Fitting a helical minibinder to a stress-response barrel protein

A protein surface that mixes oily and charged groups asks two things of a binder. The nonpolar side chains need to be covered closely enough to exclude water, while any charges covered along with them need partners to replace the water they lose. The site considered here, on a stress-response A/B barrel domain-containing protein from Pseudomonadota, posed that problem with phenylalanines, leucines and valines lying among acidic residues, next to a basic tail.

The target sequence was: MITHVVLFKLLPGFTADSAPVQAFHAAMLELPGKIPLIKSWSCGFNTVPDAQAAHYVLVAGFESQADLFAYFEHPAHVAAVCCLDGAAELLFGDIGLKVR

The starting design, an 87-residue minibinder, was: SEQEEVLQTAYDDIAEARAVVERLNREKARMSRFNIKILVHKGMYLLMQAESDANWLAKRARDPRIKRRVEEAFRLTRKFREALEAQ

All structures and binding effects described here were computed, and none was measured in an experiment.

The binder met the target mainly through its second helix, which ran from the target's V81 and L90, past F72 and F69, to the tail ending at R100. The first helix also touched the target in places. In each step, a variant with one mutation was ranked against the parent sequence, meaning the best design up to that point.

The first step, M48A, was predicted to be neutral. M48, on the binder's second helix, had rested against V99 in the target's tail. Alanine gave up that contact and only grazed the target's L97, while the neighbouring binder residue Q49 began to pack against L97. The methionine's contact was apparently either minor or easily replaced. The parent sequence kept M48.

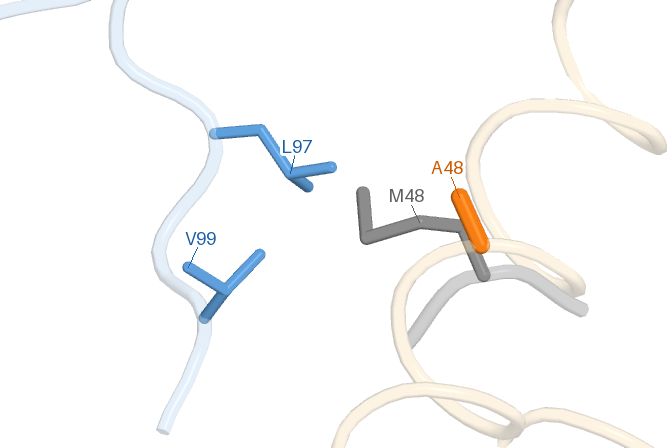
M48A is shown near target residues L97 and V99, with the old side chain in gray, the new one in orange and the target's residues in blue. Each close-up shows one of several predicted models, with close polar atoms joined by dashes; the text goes by what most predictions agree on, which may be fewer bonds.

For K42W, the predicted effect was strongly negative. The binder's K42, in the second helix, had lain against the target's F69 and F72 and formed a salt bridge with E73. Lysine can do both jobs because its charge sits at the end of a flexible hydrocarbon chain. Tryptophan retained only the F69 contact, and the missing charge pair was a likely part of the penalty. The mutation was dropped.

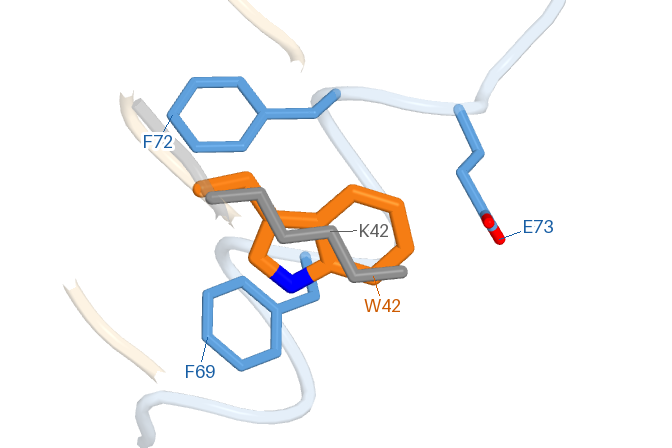
K42W is shown with the target's F69, F72 and E73.

F34W made the design less likely to bind, by the model. Near the start of the second helix, F34 had nestled among the target's F8, V81, L84, A88, E89 and L90, with its backbone hydrogen-bonded to D85. Tryptophan kept most of these neighbours but lost F8 and the hydrogen bond. Its larger ring system may have been too bulky to settle into this mostly nonpolar patch, and it was not carried forward.

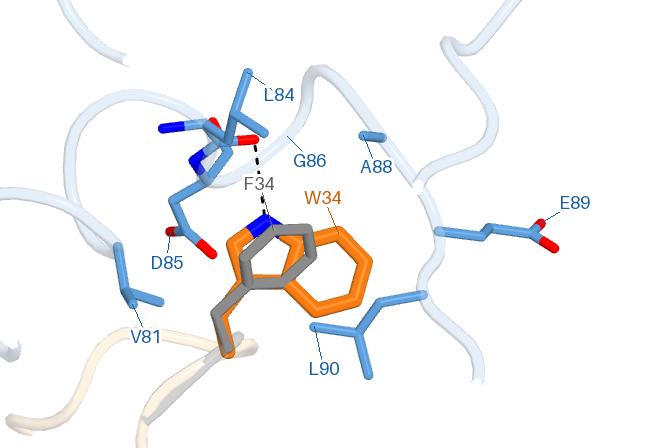
F34W appears among target residues V81, L84, D85, A88, E89 and L90.

R23A, on the first helix, was predicted to be harmless. The arginine had formed a salt bridge with the target's E73, whereas alanine made no lasting contact with the target. Salt bridges open to water often contribute little, and E73 also had the binder's K42 as a partner, which may explain the tolerance. With nothing gained, R23 stayed.

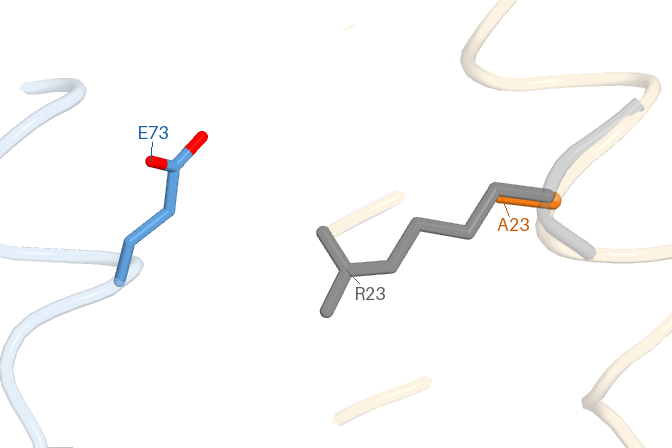
R23A is drawn with the target's E73.

The next step, F34L, was predicted to be beneficial. Leucine packed against the target's V81, L84 and L90, without the phenylalanine's reach to F8, A88 and E89. New contacts appeared elsewhere, as the binder's S32 met the target's C82, N35 met V81, and M48 met L97. Taken with the tryptophan result, this suggested that a smaller hydrophobic side chain let the helix sit more snugly. F34L became part of the parent sequence.

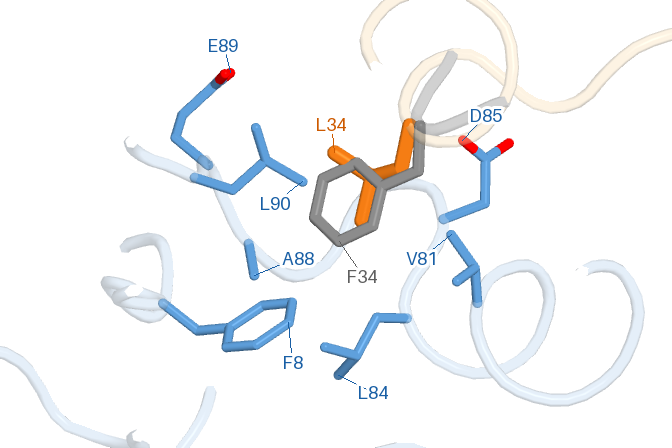
F34L appears among target residues F8, V81, L84, D85, A88, E89 and L90.

With K42L, the design was far less likely to bind, by the model. Leucine preserved the lysine's packing against both F69 and F72 of the target, but it could not pair with E73. This made it a cleaner comparison than tryptophan: the nonpolar contacts survived and the penalty was still large, pointing to the salt bridge as the important feature. K42 was retained.

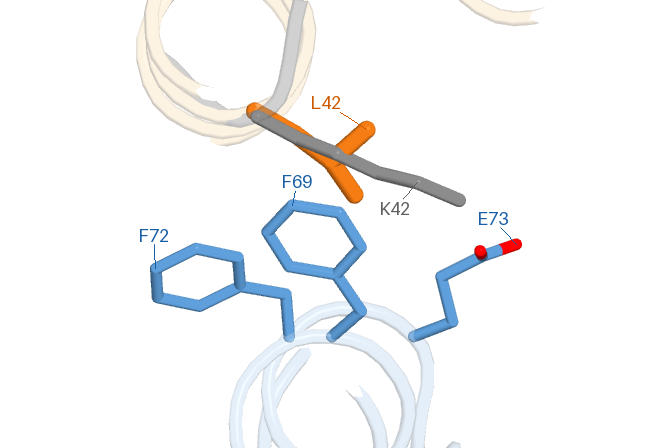
K42L is shown beside target residues F69, F72 and E73.

H41K had a roughly neutral predicted effect. The binder's H41, in the second helix, had touched the target's F72 and F92 and hydrogen-bonded to D94. Lysine kept only F92. Around it, the binder's Y45 gained a hydrogen bond to D94 but left the target's L68, L34 gained packing against D85, and K37 lost its contacts with E89 and L90. These gains and losses may have offset one another, and the parent sequence was unchanged.

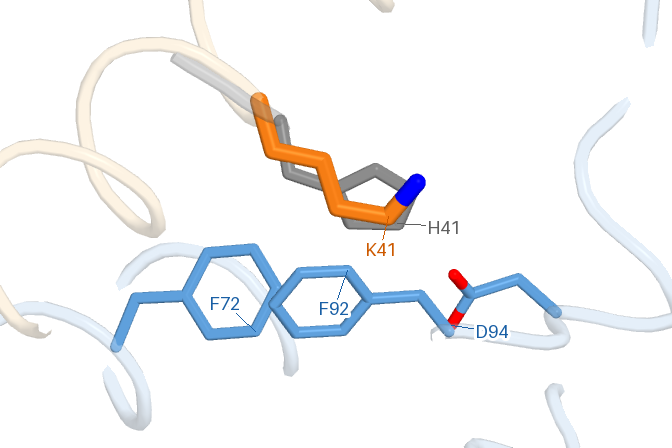
H41K is drawn with the target's F72, F92 and D94.

Y45D was predicted to be deleterious. One helical turn beyond H41, the tyrosine had spread across the target's Q65, L68, F69, D94 and L97. Aspartate still touched F69 and made a hydrogen bond to Q65, but it placed a negative charge close to that of D94. The binder also lost contacts with the target's tail, including M48's packing against L97 and V99 and S52's hydrogen bond to R100. Charge repulsion in a partly oily setting was a plausible cause, and the variant was set aside.

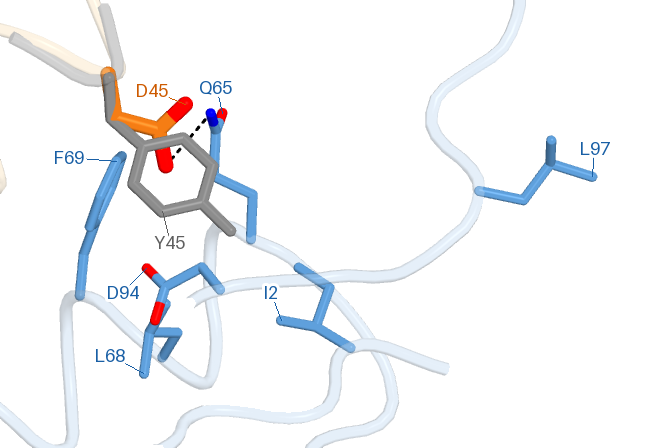
Y45D is shown with target residues I2, Q65, L68, F69, D94 and L97.

At the same position, Y45I had a positive predicted effect. Isoleucine packed against only F69 and L97 of the target, and the binder's K37 lost its contact with L90, so the contacts alone did not explain the gain. One reading is that a compact, uncharged side chain covered the nonpolar part of this spot without crowding the polar Q65 and D94. Y45I joined F34L in the parent sequence.

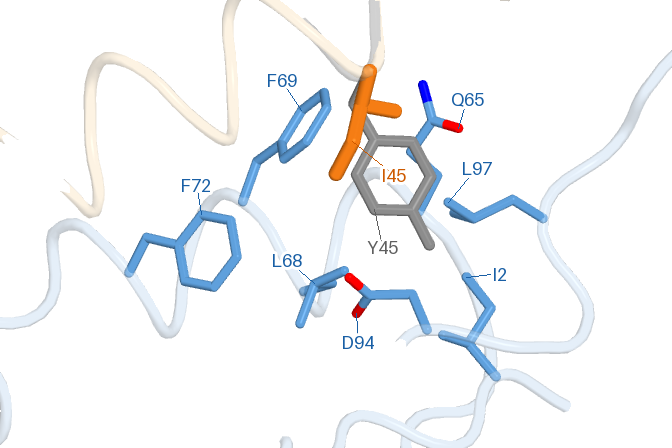
Y45I is shown with target residues I2, Q65, L68, F69, F72, D94 and L97.

M48R left the design about as likely to bind as before, by the model. The methionine's packing against the target's V99 disappeared, and arginine found no stable partner in its place. As with alanine earlier, losing this contact seemed to cost little, even with a positive charge now near the basic tail. M48 remained.

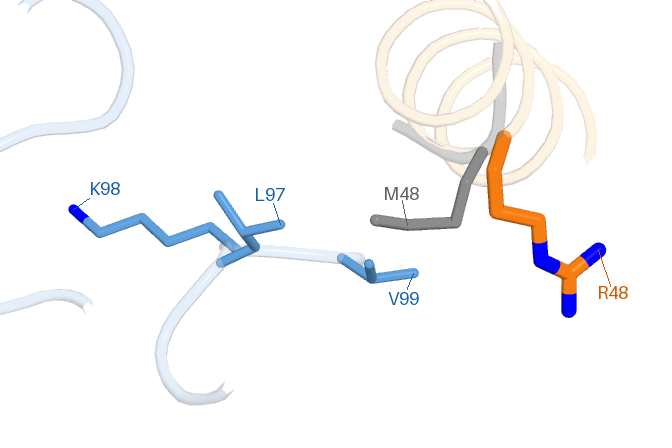
M48R appears beside the target's L97, K98 and V99.

Further along the second helix, S52Y was predicted to be neutral. Serine had hydrogen-bonded to the backbone of the target's R100. Tyrosine leaned against V99 instead, and the binder's I45 picked up a contact with Q65. Exchanging a small polar interaction for some packing appeared to be an even trade, so the mutation was not adopted.

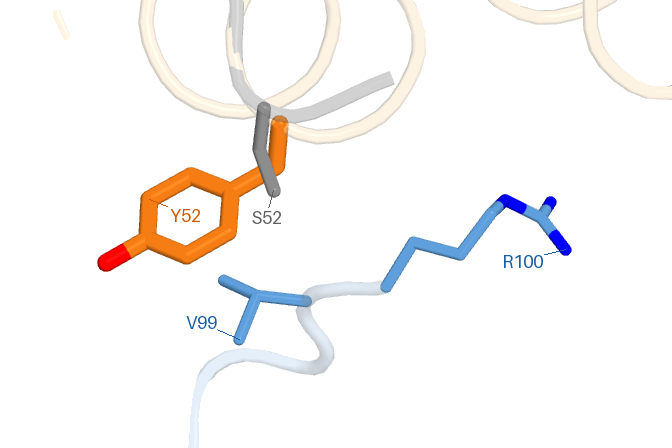
S52Y is drawn with target residues V99 and R100.

For S52K, the predicted effect was negligible. Lysine also replaced the hydrogen bond to the target's R100 backbone with packing against V99. Since serine, tyrosine and lysine differ widely in size and charge yet ranked alike, this position probably placed few demands on its side chain. The parent sequence kept S52.

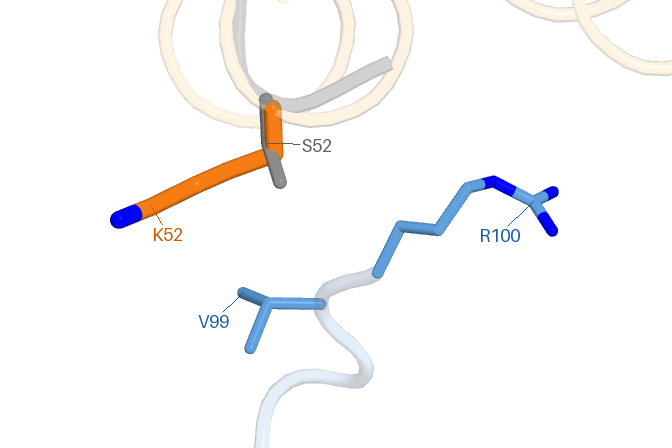
S52K is shown next to the target's V99 and R100.

R33Q, at the beginning of the second helix, was predicted to be harmless. The binder's R33 had hydrogen-bonded to the target's D85 through its backbone, and glutamine did the same. A main-chain bond can usually survive a change of side chain, which likely accounted for the result. R33 was left in place.

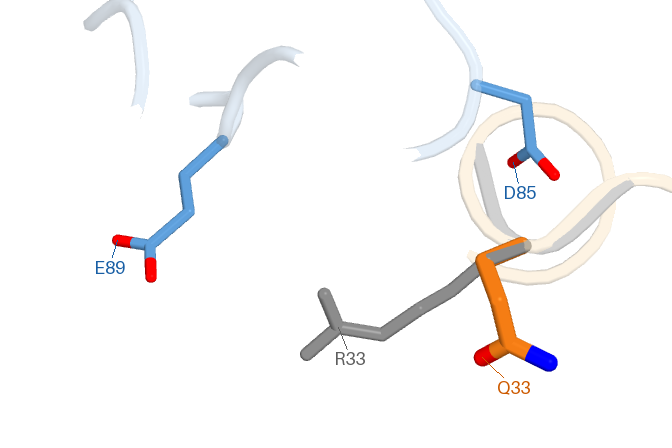
R33Q appears with target residues D85 and E89.

V6K, on the first helix, was predicted to be harmful. Valine had packed against the target's terminal R100, which lysine only brushed. The binder's D53 also lost its packing against R100, although S52 gained some there and K37 regained the target's L90. A positive charge brought near the arginine may have disturbed the way it lay against the binder. The parent sequence kept its valine.

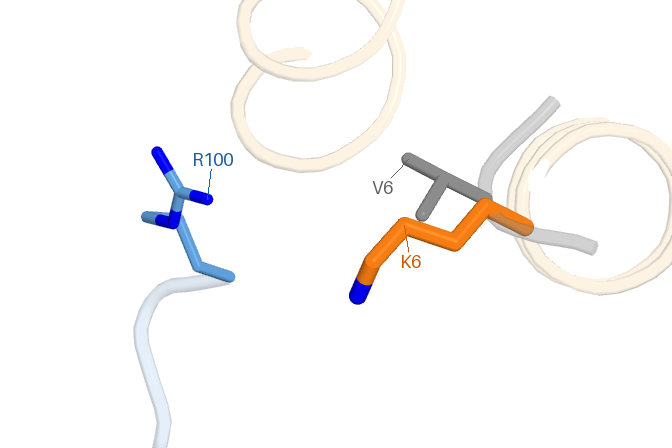
V6K is drawn with the target's R100.

The step to H41Y was predicted to be neutral. Tyrosine reproduced the histidine's packing against the target's F72 and F92 and its hydrogen bond to D94, and it also packed against D94. Both side chains combine a flat ring with a hydrogen-bonding group, so they seemed to serve this mixed spot equally well. H41 stayed.

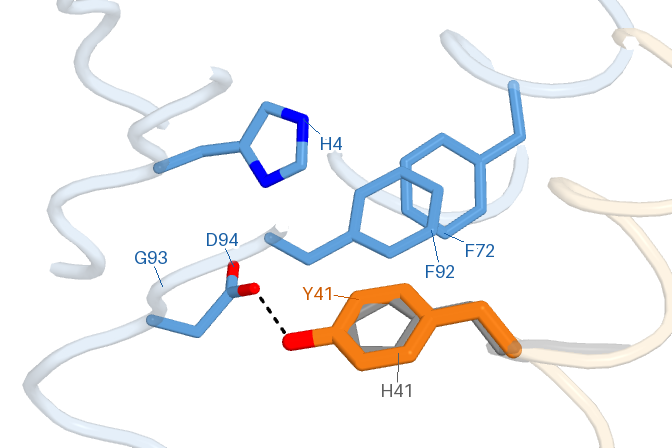
H41Y is shown among the target's H4, F72, F92, G93 and D94.

W56Y made no appreciable difference to predicted binding. At the far end of the second helix's contact surface, W56 had lain against the target's R100, and tyrosine did likewise. Aromatic rings commonly pair well with arginine, and the smaller ring was apparently sufficient. The tryptophan was retained.

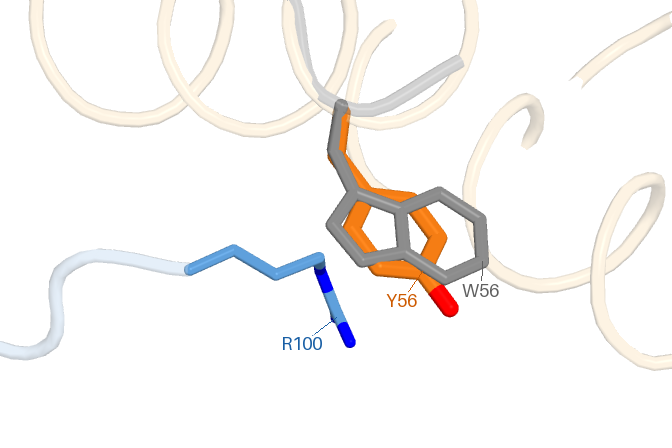
W56Y appears beside target residue R100.

With R33Y, the predicted effect was neutral. Tyrosine kept the backbone hydrogen bond to the target's D85 and added both packing and a hydrogen bond with E89. The additions brought no evident benefit, perhaps because a surface glutamate is already well satisfied by water. The variant was not carried forward.

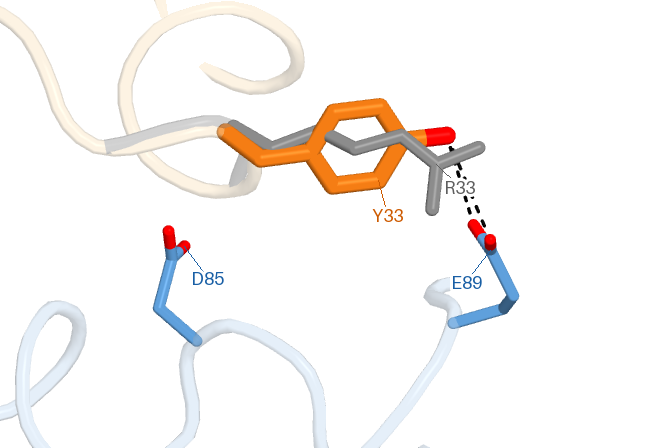
R33Y is drawn with the target's D85 and E89.

R33K was predicted to be harmless. Lysine preserved both the positive charge and the backbone hydrogen bond to the target's D85. Every residue tried here made that bond and ranked about the same, suggesting that the position of the main chain mattered more than the side chain. The parent sequence again kept R33.

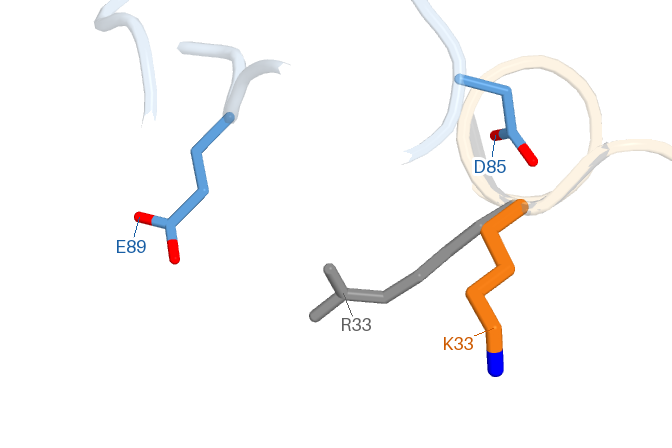
R33K is shown near target residues D85 and E89.

The best design in the series was F34L+Y45I. By the model, it was far more likely to bind than the starting design, and its interface was predicted with confidence.

Its sequence was: SEQEEVLQTAYDDIAEARAVVERLNREKARMSRLNIKILVHKGMILLMQAESDANWLAKRARDPRIKRRVEEAFRLTRKFREALEAQ

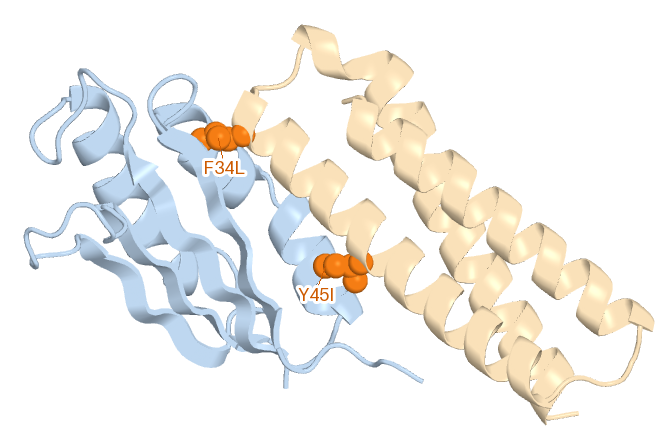
The whole final complex is shown with the target in pale blue, the binder in pale orange and the side chains changed by F34L+Y45I as orange spheres.

For this target, the predictions favored a helix with medium-sized aliphatic side chains at binder positions 34 and 45: leucine against the target's V81, L84 and L90, and isoleucine against F69 and L97. Each outranked an aromatic residue that touched more of the target. Between them, the clearest preference was for lysine at position 42, which covered F69 and F72 while pairing with E73. On the first helix, valine was preferred to lysine at position 6, beside the target's R100. The binder's I38 and L46 added nonpolar packing, and N35, K37, Q49 and D53 added polar contacts, but these were never varied, so their importance remained untested.

Binder positions 23, 33, 48 and 52 tolerated every replacement tried, position 41 accepted histidine, tyrosine or lysine, and position 56 accepted either tryptophan or tyrosine. The predictions argued against a bulkier ring at 34, an uncharged hydrophobic residue at 42, a negative charge at 45 near the target's D94, and a positive charge at 6 near R100. Overall, they favored compact hydrophobic side chains on the oily patches, with a lysine between them to meet the target's E73.